Editing a minibinder against bacterial phosphoglycolate phosphatase

The target is bacterial phosphoglycolate phosphatase: MKPVRGIIYDCDGVLFESRAANLAYYNSVLKSFDAAPVSAADRELARICHTAASPEVFSALLGADRVTSAMVVAQGLDYRQFIPHMSPEPGLVEALATLSTFLPLAVATNRGNSMSEILSHFSLGQFFQVVITSRDVPRPKPAPDMLHLAARRLGLATEELLFVGDSELDRQAAAAAGIRFVGYKPDGENEGEGVRINAHRELVELLQSEGVLPGA

The starting binder is: NEDFEKEIVEFYSMLVFYFNKLQDMRNDGDYTKDEVEEALEEFKEVFEEFKEAVKDHSENEAVKELKKDYESLLEAFEELYEEYKDGRGRRRR

None of these binders has been made or tested, so every structure and binding effect here is a prediction.

For the variant with I8Q and Y12F, predicted affinity declines sharply from the starting design. Both edits lie in binder helix 1, where Ile8 has no stable contact with the target, while Tyr12 rests against target Ala64 and Val67 and hydrogen-bonds to the Ala64 backbone. Phenylalanine lacks the hydroxyl for such a bond, but the variant cannot be placed reliably on the target, and either edit could be responsible.

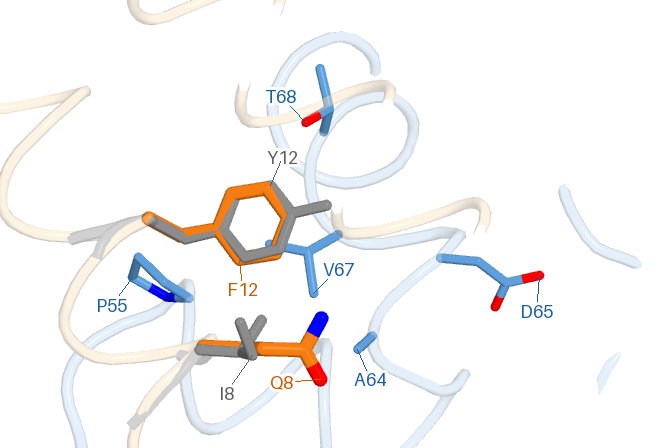
Y12F and I8Q near target Ala64 and Val67, with old side chains in gray, new ones in orange and target residues in blue. Dashes in these pictures mark polar contacts in a single prediction; only those that persist from model to model count as bonds in the text.

Together, E10D and D24E amount to a predicted setback. Binder Glu10 has no consistent partner in the starting design, whereas Asp24, further along helix 1, forms a salt bridge with target Arg135. Both edits preserve charge, so side-chain length may matter, though there is no dependable model of the new complex to show where.

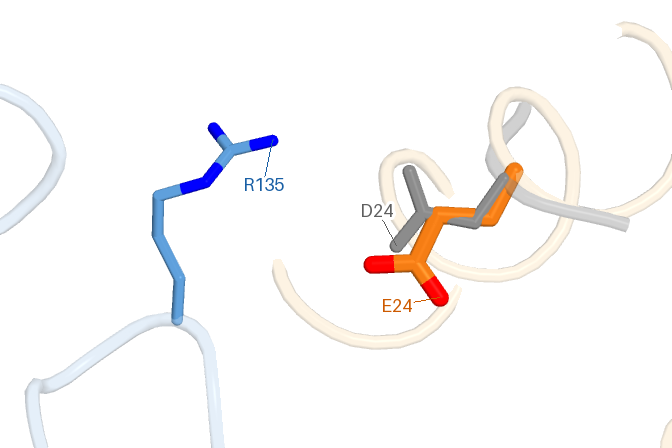
D24E beside target Arg135.

Variant V16A is modelled as affinity-lowering. Binder Val16, in helix 1, makes no lasting contact, and the alanine only grazes target Pro55 and Met71. In helix 3, binder Glu65 gains contact with target Asp65, and binder Asp69 gains a hydrogen bond to target Thr68. These gains do not explain the decline, and the starting design remains the running best.

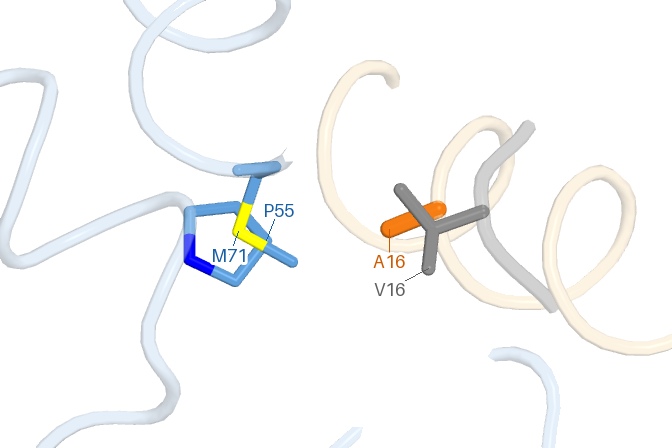
V16A with target Pro55 and Met71.

For F17H, D24S and D69E combined, the model expects binding to fall steeply. Binder Phe17, in helix 1, lies across target Arg135, Asp136, Val137 and Pro138, and histidine offers that stretch a smaller, more polar ring. Serine removes the charge behind the binder's Asp24 salt bridge, while Asp69 has only a glancing contact with target Thr68 to lose. No clear binding mode emerges, and the effects cannot be separated.

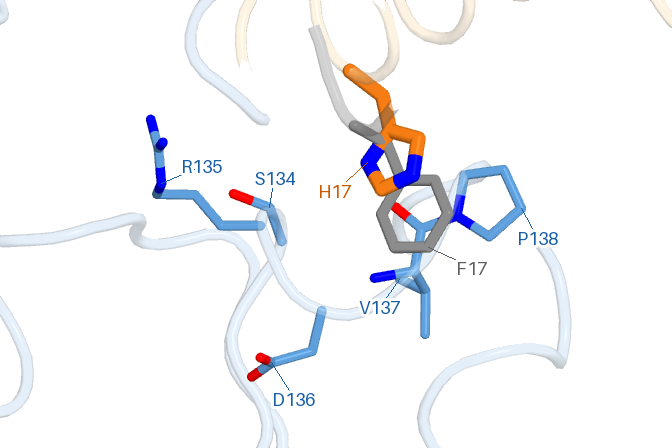
F17H against target Ser134 through Pro138.

If F17M alone is applied to the binder, predicted binding goes down a long way. Methionine is still hydrophobic, yet the binder no longer finds a well-defined position. I infer that target Arg135 through Pro138 favors a flat aromatic face, which typically suits proline rings and arginine side chains, over a flexible chain.

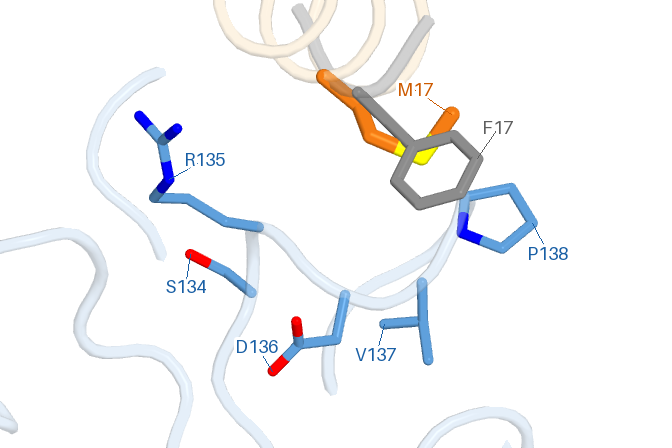
F17M against target Ser134 through Pro138.

For binding to the target, S13W with N20D is predicted to be strongly detrimental. In binder helix 1, Ser13 touches target Pro55 and Pro140, and Asn20 lies against target Arg135 and hydrogen-bonds to it. Tryptophan adds considerable bulk, while aspartate adds a charge that could in principle suit arginine. With the variant's placement uncertain, neither can be singled out.

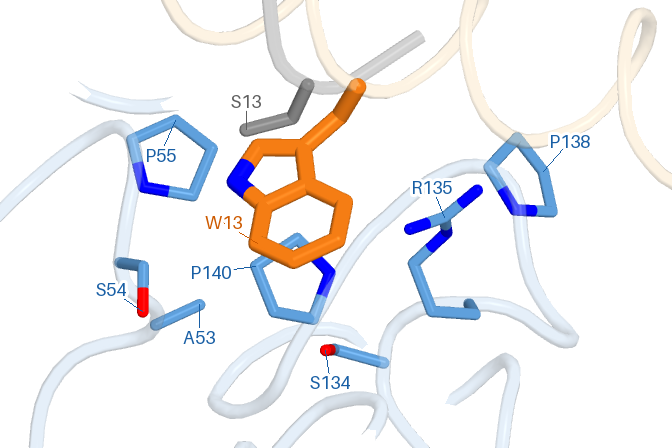
S13W among target Ala53, Pro55, Pro138 and Pro140.

With V9P, F17P and A62S, computed affinity declines severely. Binder Val9 normally contacts target Glu56, and Ala62, in helix 3, just brushes target Ala64. The variant has no trustworthy docked arrangement. Proline cannot donate a backbone hydrogen bond, so two of them probably distort helix 1, besides removing the ring at position 17.

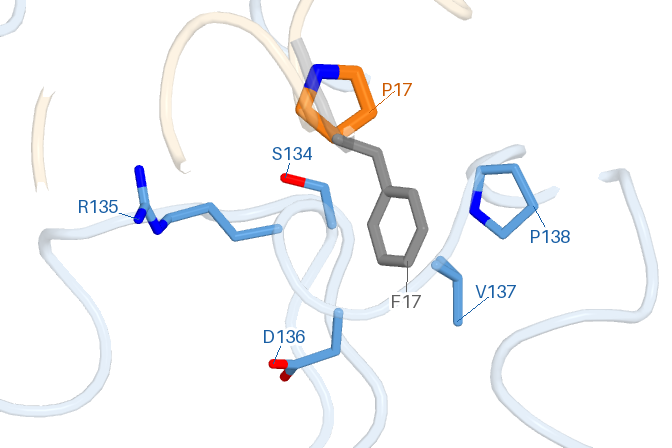
F17P beside target Ser134 through Pro138.

The prediction for M14W is a major setback. Binder Met14, in helix 1, sits against the target loop at Pro138 and Arg139, and with tryptophan there the complex is no longer modelled with confidence. As this is the only edit, a reasonable inference is that a large, rigid indole cannot fit where the flexible methionine does.

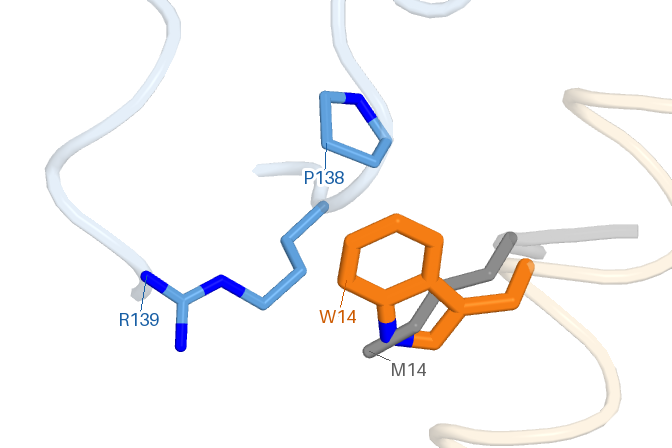
M14W next to target Pro138 and Arg139.

The variant with E10Q, M14Q and Y18F comes out as affinity-lowering in the prediction. On binder helix 1, it neutralizes Glu10, puts a polar amide where Met14 meets target Pro138 and Arg139, and takes the hydroxyl from Tyr18, which only skims Pro138. Losing a negative charge or a nonpolar contact near that loop could each hurt, but the new contacts are too uncertain to tell.

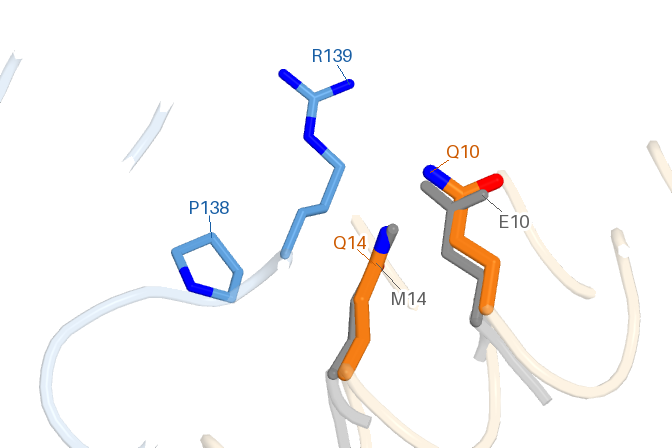
M14Q and E10Q near target Pro138 and Arg139.

For F17Q with A62L, binding is expected to fall markedly. Glutamine replaces the binder's ring over target Arg135 through Pro138, and leucine enlarges a side chain that scarcely reaches target Ala64. The binder cannot be docked convincingly. Losing the ring may be enough, as F17M suggests, although the leucine could contribute.

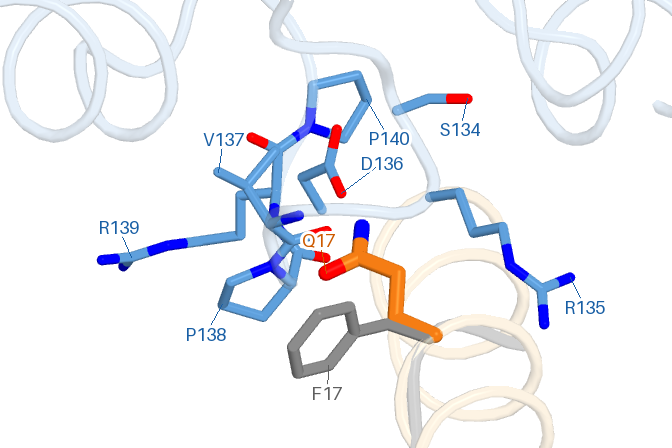
F17Q near target Arg135 through Pro140, with the variant laid onto the earlier design's pose.

If M14W and Y18D are applied together, predicted binding goes down heavily. The indole again replaces binder Met14 beside target Pro138 and Arg139, and a short, charged aspartate replaces Tyr18 at the edge of Pro138. The complex is again poorly defined, so a smaller neighbor apparently does not rescue tryptophan. The running best is still the starting design.

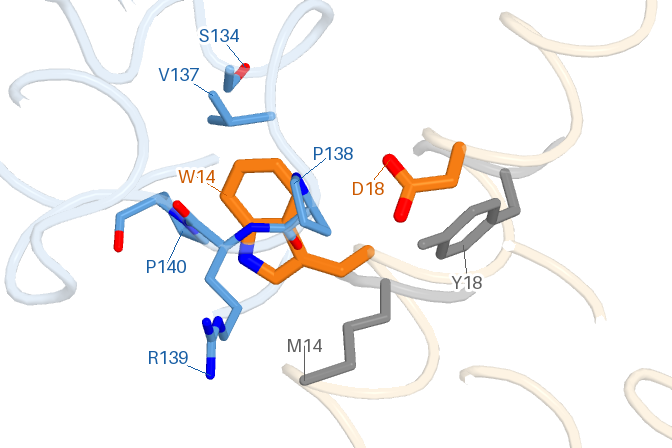
M14W and Y18D near target Pro138 and Arg139, with the variant superposed on the earlier design's pose.

For binding to the target, Y12L is predicted to be beneficial. Binder Leu12 keeps the contact with target Val67 but gives up the tyrosine's packing and hydrogen bond at target Ala64. That bond is evidently dispensable, and a compact aliphatic side chain may sit more comfortably against the valine. Y12L is carried forward into the running best.

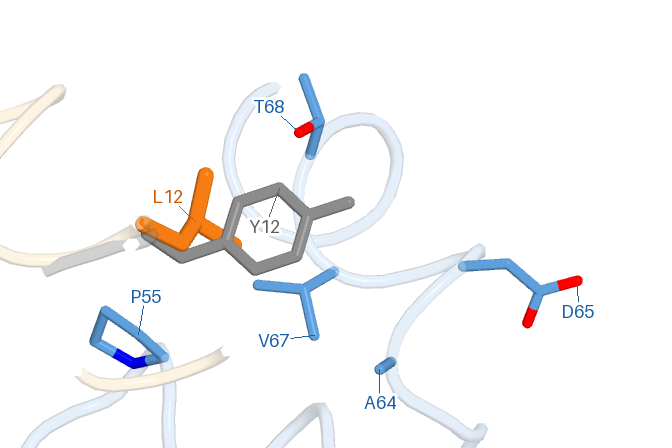
Y12L with target Pro55, Ala64 and Val67.

With L15F and V16A added, predicted affinity improves. Neither original helix 1 residue holds a steady contact, but binder Phe15 now lightly touches target Thr68, and Ala16 nestles against target Pro55 and Met71. Binder Leu12 also reaches Pro55, and binder Phe19 meets Thr68 and Met71, suggesting that the helix settles closer. V16A alone is unfavorable in the starting design, so its effect may depend on Leu12, Phe15 or both. The two edits join the running best.

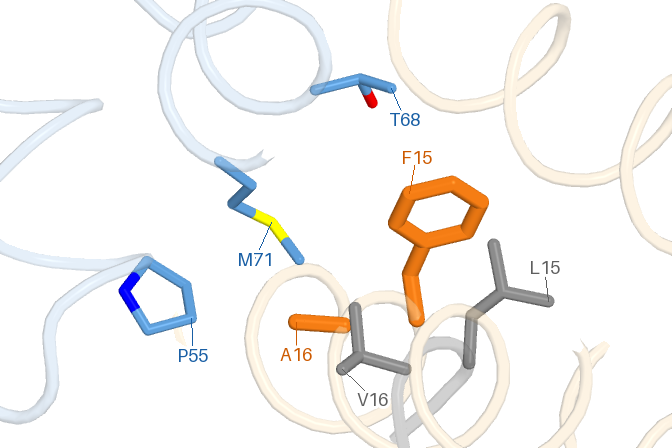
V16A and L15F facing target Pro55, Thr68 and Met71.

Pairing M14W with F17R amounts to a large predicted setback. Arginine replaces the binder's Phe17 ring with a positive charge close to target Arg135, where repulsion is plausible, and tryptophan beside target Pro138 and Arg139 is already unfavorable alone. There is no reliable structure from which to apportion the loss.

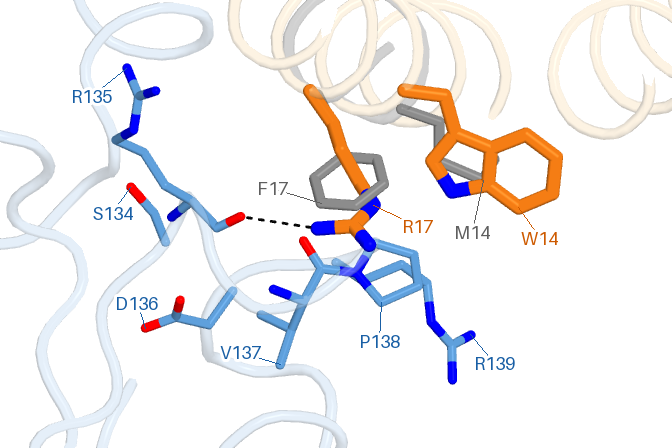
F17R and M14W along target Arg135 through Arg139.

Variant V9L is modelled as affinity-preserving. Binder Leu9 leans on target Glu56 just as valine does, and the extra carbon finds no new partner. The running best keeps Val9.

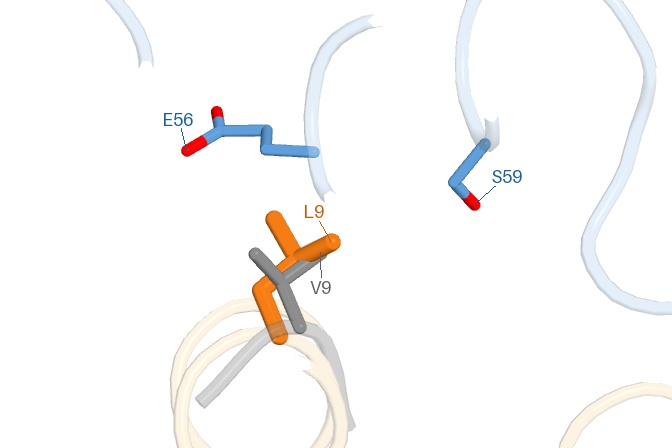
V9L near target Glu56 and Ser59.

For L12F, S13Q and E65K together, the model expects binding to fall substantially. Binder Phe12 retains target Val67 but loses Pro55, Gln13 adds target Pro55 to the serine's Pro140 contact, and Lys65 meets target Thr68 instead of Asp65. Binder Ala16 also loses Pro55, and binder Phe19 leaves target Thr68 and Met71. This looks like a loosening of the hydrophobic patch, though no single edit can be blamed.

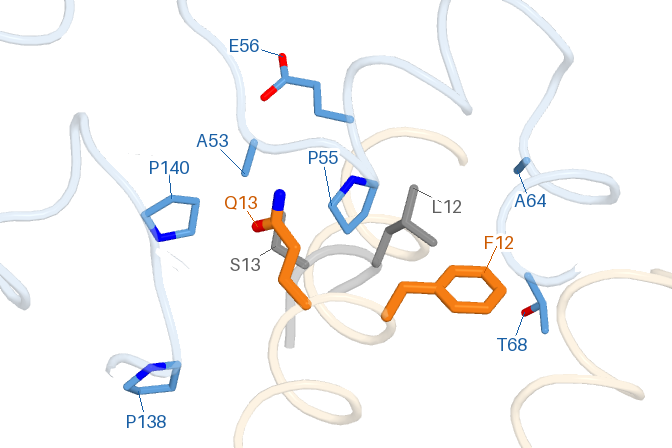
L12F and S13Q among target Pro55, Ala64, Thr68 and Pro140.

If A62F is applied to binder helix 3, computed binding goes down sharply. The ring makes fuller contact than alanine, lying against target Ala64 and Asp65. However, binder Leu12 loses target Pro55, and binder Phe19 loses target Thr68 and Met71. The added bulk probably props helix 1 away from that surface, costing more than the local contact gains.

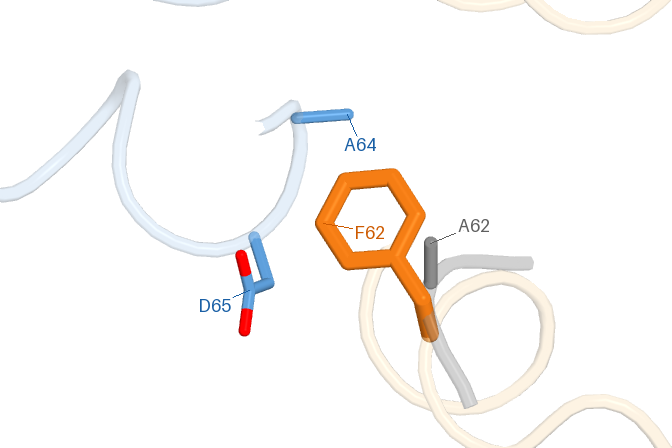
A62F beside target Ala64 and Asp65, with the old binder laid onto the new pose.

For binding to the target, the combination of S13Y, F17Y and Y84V is predicted to be beneficial. Where binder Ser13 touches only target Pro140, Tyr13 also covers Ala53, Pro55 and Glu56 and hydrogen-bonds to Glu56. Binder Tyr17 keeps a ring on target Arg135, Val137 and Pro138, though it releases Asp136. Position 84, in binder helix 3, has no stable target contact before or after. Binder Glu65 gains target Ala64, while binder Leu12 and Met14 lose target Val67 and Pro138, respectively. Tyr13 offers a plausible explanation, with a ring for the prolines and a hydroxyl for the carboxylate, but no variant isolates it. All three edits are carried forward.

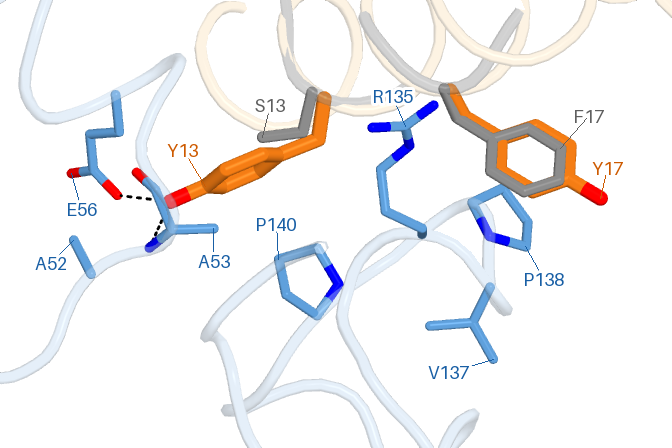
F17Y and S13Y with target Ala53, Glu56, Arg135, Pro138 and Pro140.

The best design overall carries Y12L, S13Y, L15F, V16A, F17Y and Y84V. It is predicted to bind far better than the start, with a confidently modelled interface. Its sequence is: NEDFEKEIVEFLYMFAYYFNKLQDMRNDGDYTKDEVEEALEEFKEVFEEFKEAVKDHSENEAVKELKKDYESLLEAFEELYEEVKDGRGRRRR

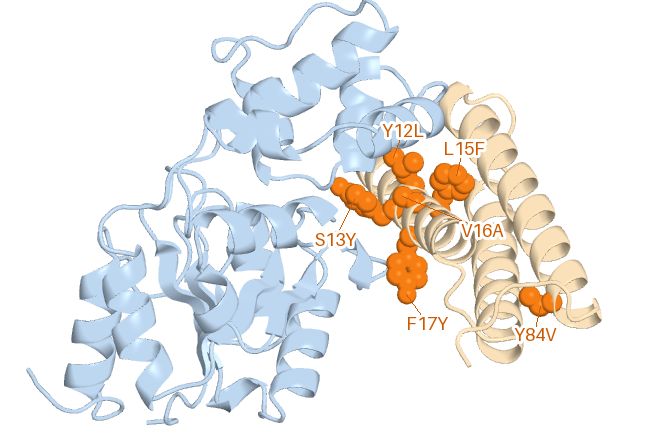
The whole final complex, with the target in pale blue, the binder in pale orange and side chains that differ from the start as orange spheres.

The predictions favor a binder whose helix 1 covers two patches on the target. Along target Arg135 through Arg139, they favor phenylalanine or tyrosine at binder position 17 and methionine at 14. Polar binder residues flank these, with Asn20 against Arg135, and Asp24 and Glu10 forming salt bridges to Arg135 and Arg139, respectively.

Around target Pro55, Thr68 and Met71, they favor close hydrophobic packing from binder Leu12, Phe19 and a small Ala16, the last only in the company of Leu12 and Phe15. Binder Tyr13 spans the patches and hydrogen-bonds to target Glu56, against which either valine or leucine serves at binder position 9. Helix 3 supports the edge, with binder Glu65 against target Ala64 and Asp65, and binder Asp69 hydrogen-bonded to target Thr68.

The clearest things to avoid in the binder, by these predictions, are losing the ring at 17, tryptophan at 14 and phenylalanine at 62. Prolines in helix 1 and phenylalanine at 12 also look unfavorable, although they appear only alongside other edits. An added contact seems not to pay when it costs helix 1 its packing on target Pro55, Thr68 and Met71.